Interviewer: The target is a bacterial Inovirus Gp2 family protein.

Target sequence: MKPYNANPNYVMNGLLLEDINKHMEAMFHRFAKLLPFRIDFAYRKTSASFGHACKYAMCAEFRHLLAETEKYLAGFYWVMEYTPKKGLHIHLLGYLNGQYHQNPYLLSRTMGEVWKRITEGDGYHHLCRKKDNYPVRIDQVIHYADTTATNALRYAISYLAKSEQKENGIILGRSTVPDKSGRGRPRQDRNG

Starting minibinder: MMKLYVIIKDESGEIQPTIIFILDPNEPPVTDQGVADIKEKYEEINSPQGYSVEVIREREEASQ

This is the structural model for those sequences.
């Protein structure tokens, strides 16, 4: 067994951890450079949706957000979680094509505005910033061959695979990453 | 346990995003009507982009 680099402060769901890492690997097989970012979506505590939206309803609203905005992403992976304090909330790992993007700020604001509109004012977003304790900054362009940076990315993305806050079932969504499209520099054969 | 997949396909029939629900074993199974309701909702959401939607229930094997 080959354990993935993962945040030791959380117990991991093994199936999720494998799935998000395989998705990340597929992303780097398709794209030479990626700009990963973390963004969270939730309902304001004072809103009607807080505590009343069910997992299926939130998922449908979130799919609506992605249907409008996913064209700006190279890929994505998200999970839904619940705590009494935050209510239902979604952690999204987004990937921008690093060949064309240097930061996620404009897109994250656009996604937040769409989320607020779709949820009729109840929703808010939070772009997760680097100061949140990563051993390597994940909000910068990572080249597929940079094994130090990609290993640090595995640590950062493992947060989405934690077992806690998913006691009422697991809900996730991810972009499809097809085999090579012929764009950019293709992945080489790997030793090993 | 039961998994529910919402599969969104582009105009060429290529699979795009997939949403996966891994249901709590104690949760009631999603009925045929529930599947139809989910499909209808997601078709409404995705039709402006020309996408189609397939909803699949996958049961944990009982073949052993």
């Amino acid at each position: 067994m080959k354990p993935y680099n993962a945040n030791p402060n959380y117990v991991m769901n093994g199936l999720l951890l494998e799935d998000i890492n395989k998705h990340m690997e597929a992303m780097f097989h398709r794209f030479a450079k990626l700009l990963p970012f973390r963004i969270d979506f939730a309902y304001r505590k004072t809103s009607a949706s807080f505590g009343h939206a069910c997992k299926y309803a939130m998922c449908a609203e979130f799919r609506h957000l992605l249907a409008e905005t996913e064209k700006y992403l190279a890929g994505f992976y998200w999970v839904m979680e619940y705590t009494p304090k935050k209510g239902l909330h979604i952690h999204l790992l987004g990937y921008l094509n690093g060949q064309y993007h240097q930061n996620p700020y404009l897109l994250s604001r656009t996604m937040g505005e769409v989320w607020k509109r779709i949820t009729e004012g109840d929703g808010y977003h939070h772009l997760c910033r680097k100061k949140d304790n990563y051993p390597v900054r994940i909000d910068q362009v990572i080249h597929y061959a940079d094994t130090t940076a990609t290993n640090a990315l595995r640590y950062a993305i493992s947060y989405l695979a934690k077992s806690e806050q998913k006691e009422n079932g697991i809900i996730l969504g991810r972009s499809t990453v097809p085999d090579k499209s012929g764009r950019g520099r293709p992945r080489q054969d790997r030793n090993g | 346990m039961m998994k529910l997949y919402v599969i969104i396909k582009d105009e060429s029939g290529e699979i795009q995003p997939t949403i996966i629900f891994i249901l709590d074993p104690n949760e009631p199974p999603v009925t045929d009507q529930g599947v139809a309701d989910i499909k209808e909702k997601y078709e409404e959401i995705n039709s402006p982009q020309g996408y189609s939607v397939e909803v699949i229930r996958e049961r944990e094997e009982a073949s052993q």

Designer: The structures, and whether a replacement strengthens, weakens or maintains binding, are computed rather than measured.

Interviewer: What happens with L23I and Y51K, both in loops of the binder?

Designer: The pair is predicted to be strongly deleterious. Originally, L23 grazes the target's Y56, and Y51 lies at the edge of its R63 and E70. The variant cannot be placed reliably on the target, so contacts cannot explain the loss. The starting design remains the template, the design we build on.

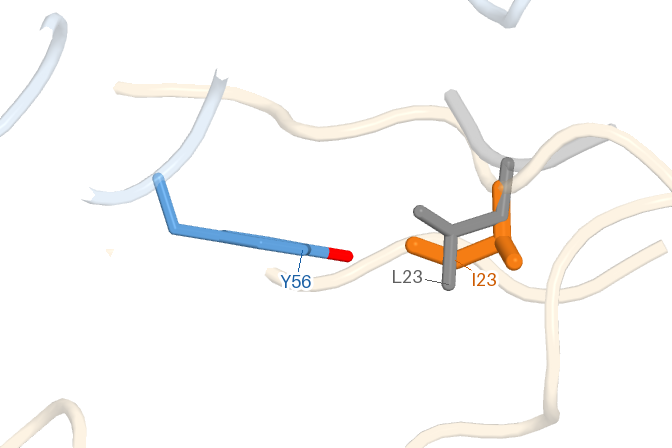
L23I near target Y56, with the variant overlaid on the earlier pose, the old side chain gray, the new one orange and the target blue. Here and below, any dashes link polar atoms that lie close in one sampled model; some don't hold up in repeat predictions, and the text doesn't count them.

Interviewer: And the loop replacements D24P and Q49Y?

Designer: Together they are predicted to be highly beneficial. D24 only brushes the target's E167 and G169, whereas proline settles against N168 and G169. Q49 rests on target A67, while tyrosine also reaches H64 and E68 along that helix and hydrogen bonds to E68.

Elsewhere, binder I38 gains contact with target Y56, and binder Y51 a hydrogen bond to target E70. Proline may steady its loop while tyrosine covers more surface, but their contributions cannot be separated. This variant becomes the template.

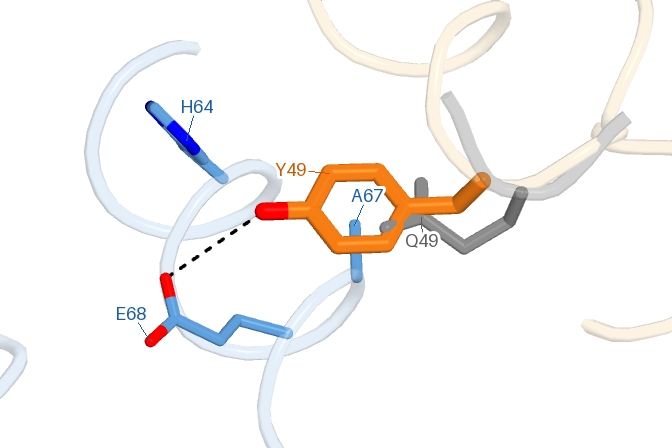
Q49Y with target H64, A67 and E68.

Interviewer: What about I38F in the binder's helix, with Y51R?

Designer: That is predicted to be severely deleterious, so the template stays. I38 leans on target Y56 and Y51 bonds to target E70, but the variant has no dependable binding geometry to compare. Phenylalanine might crowd Y56, or a positive charge at 51 might be repelled by target R63. The latter would also fit Y51K, though neither variant isolates it.

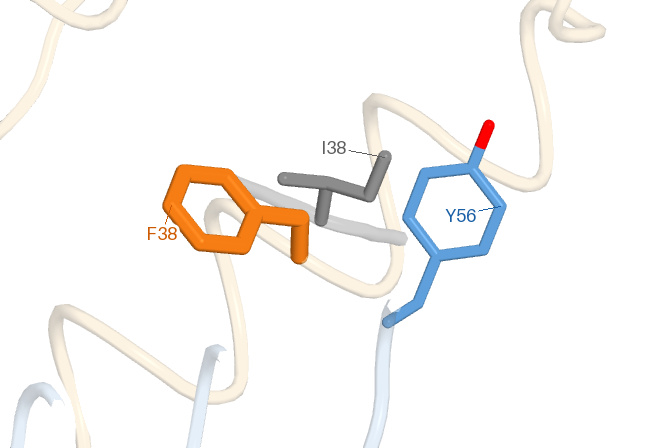
I38F beside target Y56, with the variant overlaid on the earlier pose.

Interviewer: How does N46D, in the same helix, fare?

Designer: It is predicted to be strongly deleterious and is dropped. Asparagine lies against the target's R63 and hydrogen bonds to it. Aspartate forms a salt bridge instead, while binder Q16 loses its backbone hydrogen bond to target T176. Pairing the charges may disturb the fit elsewhere, although the contacts hardly explain so large a loss.

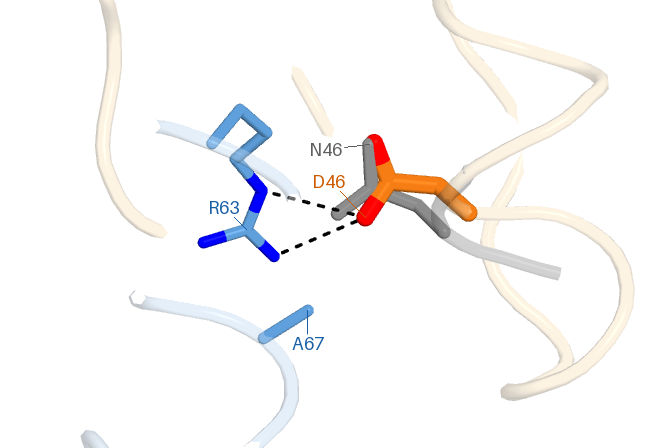
N46D with target R63 and A67.

Interviewer: What does I8F do in the binder's first strand?

Designer: The prediction is neutral, and isoleucine stays. Either side chain meets target R63. Binder Y51 gains packing against target E70, but several helix contacts go, including that of binder I38 with target Y56. The ring seems to be accommodated without net advantage.

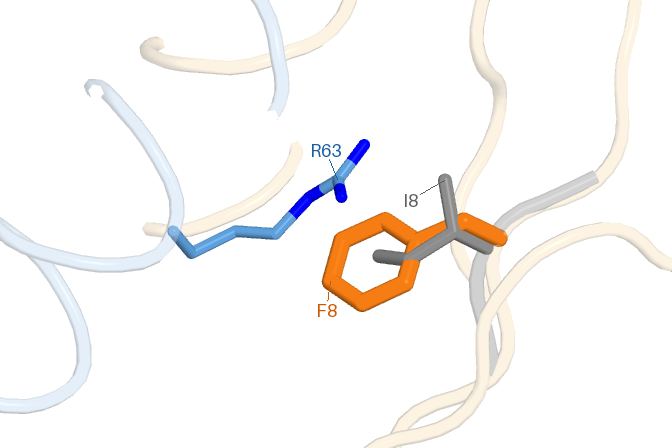
I8F beside target R63.

Interviewer: And P17V, in the second strand?

Designer: This one is predicted to be beneficial and joins the template. Both residues contact the target's F76, so the contacts alone give no explanation. This binder strand pairs with the target through backbone hydrogen bonds, and proline, with its constrained ring and missing amide hydrogen, may suit such a strand less well.

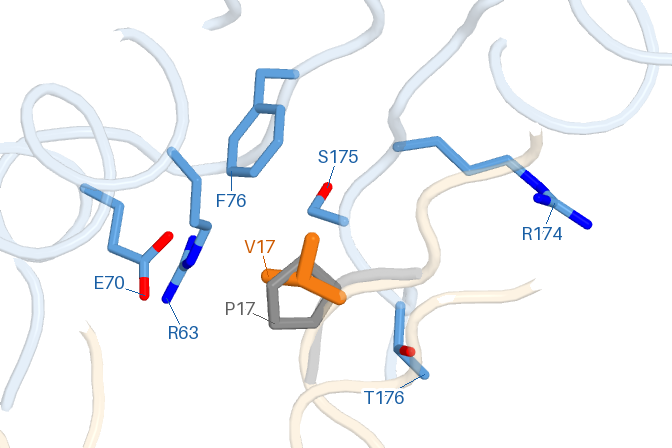
P17V amid target R63, E70, F76, R174, S175 and T176.

Interviewer: Suppose the binder's helix takes I45Y and N46M.

Designer: The combination is predicted to be highly deleterious and is not kept. In the template, I45 sits against target A60, R63 and H64, and N46 hydrogen bonds to R63. In the variant the binder shifts: tyrosine meets target C54, Y56 and A57, and methionine lies against C59, A60 and R63 without that bond.

Binder I15 and Q16 also lose their hydrogen bonds to target T176. The larger side chains may not fit the original arrangement, but either could be responsible.

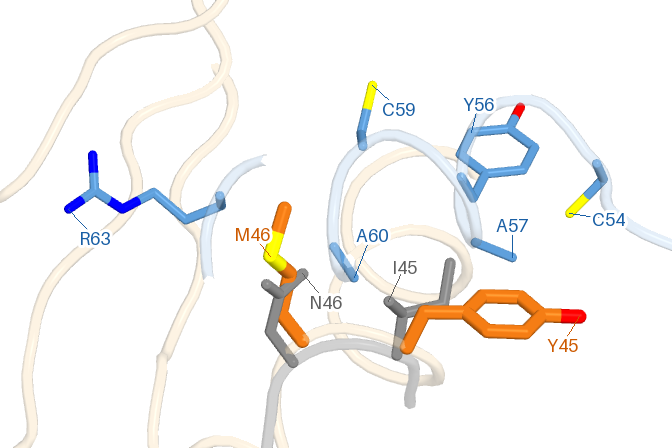
I45Y and N46M with target C54, Y56, A57, C59, A60 and R63, the old binder overlaid on the new pose.

Interviewer: What about Y51F alone?

Designer: It is predicted to be neutral, leaving the template unchanged. Removing the hydroxyl removes the hydrogen bond to target E70, and the ring only skims E70 and R63. That bond appears dispensable.

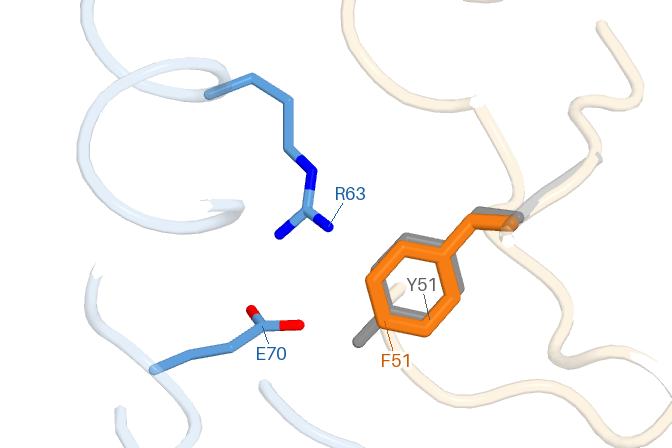
Y51F near target R63 and E70.

Interviewer: How do I19T and I20T affect the second strand?

Designer: They are predicted to be neutral together, and both isoleucines stay. I19 touches the target's C59, R63 and W78, of which threonine retains W78. At 20, either residue lies against target L172 and makes the same backbone hydrogen bond. Threonine is beta-branched like isoleucine, which may preserve the strand despite the added polarity.

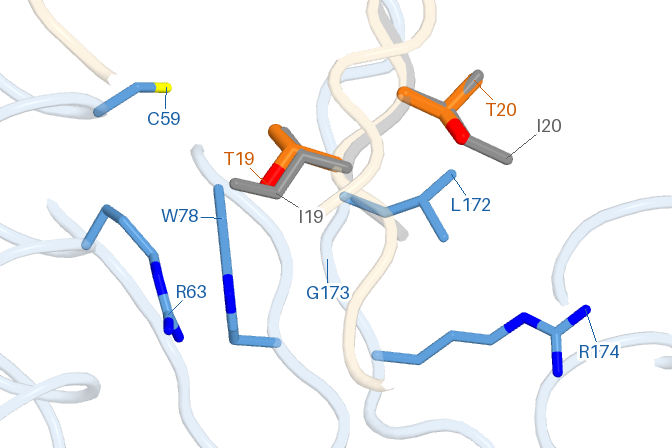
I19T and I20T with target C59, R63, W78, L172, G173 and R174.

Interviewer: And V17A?

Designer: That is predicted to be neutral, so valine is retained. Alanine gives up the close fit with target F76 and only grazes its surroundings. Elsewhere, binder Y49 gains hydrogen bonds to target H64 and E68, while binder I45 and N46 lose packing against target R63. Since alanine does about as well as valine, the earlier gain probably owes more to removing proline than to covering F76.

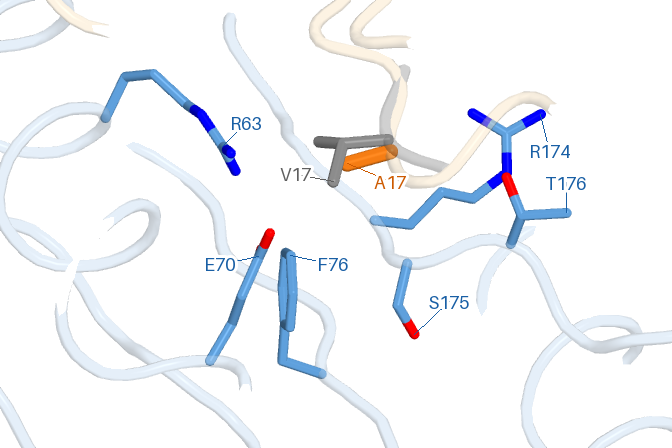
V17A amid target R63, E70, F76, R174, S175 and T176.

Interviewer: What comes of I8K with I45F?

Designer: The variant is predicted to be strongly deleterious and is set aside. Lysine trades isoleucine's contact with target R63 for a salt bridge to E70. Phenylalanine keeps target A60 and H64 but also leaves R63. Binder I19 loses its contact with that arginine too, and N46 its hydrogen bond. Loosening the group around R63 plausibly outweighs the new salt bridge, though neither replacement can be blamed alone.

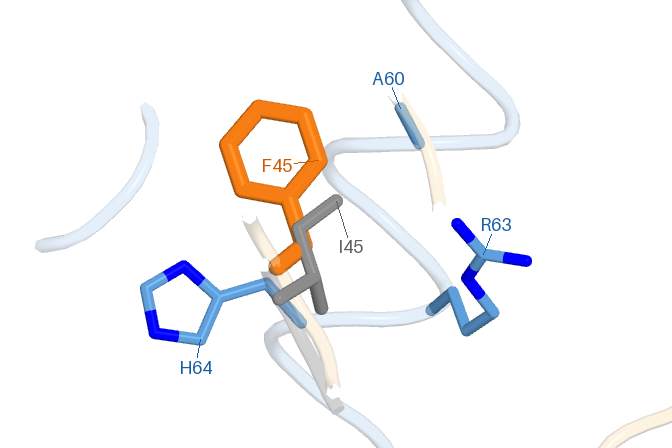
I45F with target A60, R63 and H64.

Interviewer: What about I15D, in the loop before the second strand, with I22Q in that strand?

Designer: The effect is predicted to be neutral, and neither is adopted. Aspartate preserves the backbone hydrogen bond to target T176. Glutamine keeps both the backbone pairing and the packing with target I170. Backbone bonds need no particular side chain, which may explain why polar residues are tolerated.

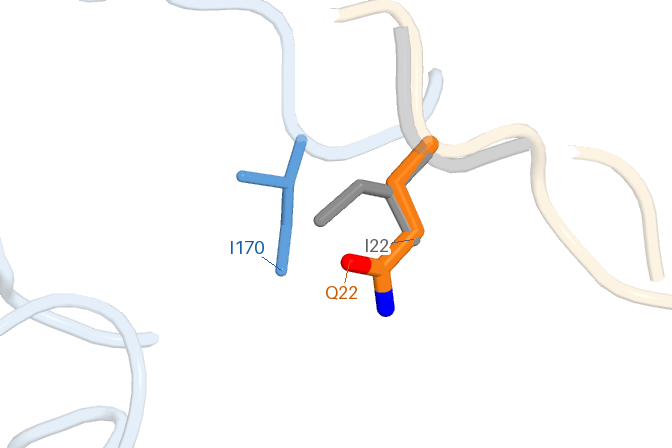
I22Q beside target I170.

Interviewer: And I22L?

Designer: Leucine is also predicted to be neutral, so I22 stays. It rests on target I170 and bonds to its backbone just as isoleucine does, again suggesting that the exact side chain matters little.

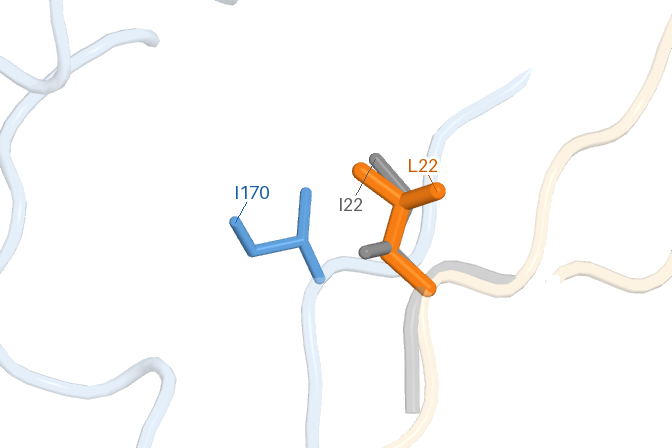
I22L beside target I170.

Interviewer: How does I19M compare?

Designer: It is predicted to be neutral, and the template holds. Methionine keeps isoleucine's contacts with target R63 and W78 but loses C59. As with threonine, reaching C59 from here seems optional, while every residue tried touches W78.

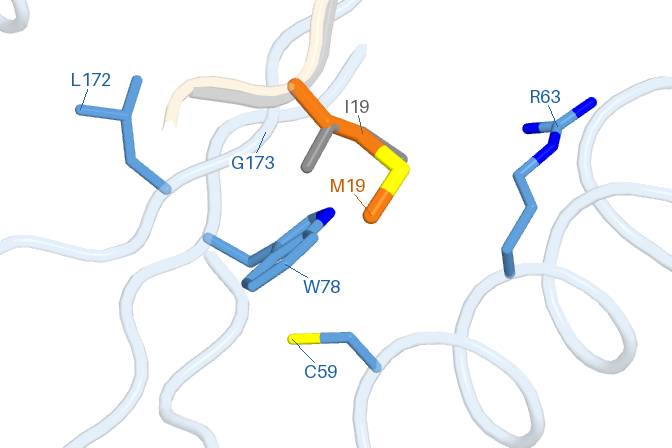
I19M with target C59, R63, W78, L172 and G173.

Interviewer: What does Y51M do?

Designer: This replacement is predicted to be neutral and is not carried forward. Methionine loses the hydrogen bond to target E70 and makes only glancing contact with it and R63. Apparently neither the hydroxyl nor the aromatic ring is required here.

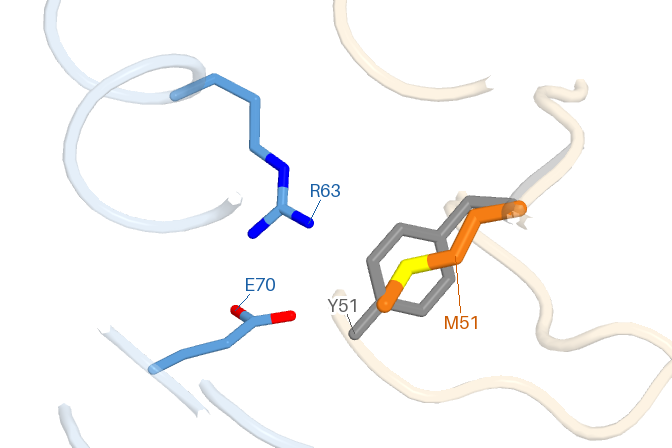
Y51M near target R63 and E70.

Interviewer: Which design is best overall?

Designer: The template carrying D24P, Q49Y and P17V. It is predicted to bind far better than the start, with a confidently modelled interface.

Its sequence is: MMKLYVIIKDESGEIQVTIIFILPPNEPPVTDQGVADIKEKYEEINSPYGYSVEVIREREEASQ

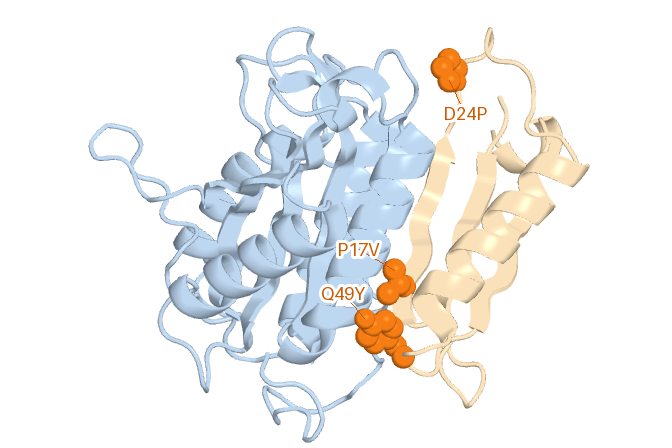
The whole final complex, with the target pale blue, the binder pale orange and the side chains from P17V, D24P and Q49Y as orange spheres.

Interviewer: So what does this target want from a binder?

Designer: The predictions favor a strand whose backbone, at binder positions 16, 18, 20 and 22, pairs with target T176, R174, L172 and I170. Position 17 does better with valine than proline, and alanine serves about as well as valine. Positions 15, 19, 20 and 22 tolerate the polar residues tried. Binder F21 covers target Y56, C59 and I171, and binder Y42 covers C59, A60 and R63, though neither aromatic is varied.

They also favor proline at 24 against the target's N168 and G169, together with tyrosine at 49 against its A67 and E68. Around target R63, they support keeping a hydrophobic residue at binder position 8, isoleucine at 45 and asparagine at 46, with a large uncharged residue at 51.

The clearest thing to avoid is aspartate at 46. Positive charges at 8 or 51 and bulkier residues at 38, 45 or 46 are suspect, as is L23I, but only on the evidence of paired replacements. In these models, preserving the fit around R63 and the strand pairing appears to matter more than adding a salt bridge.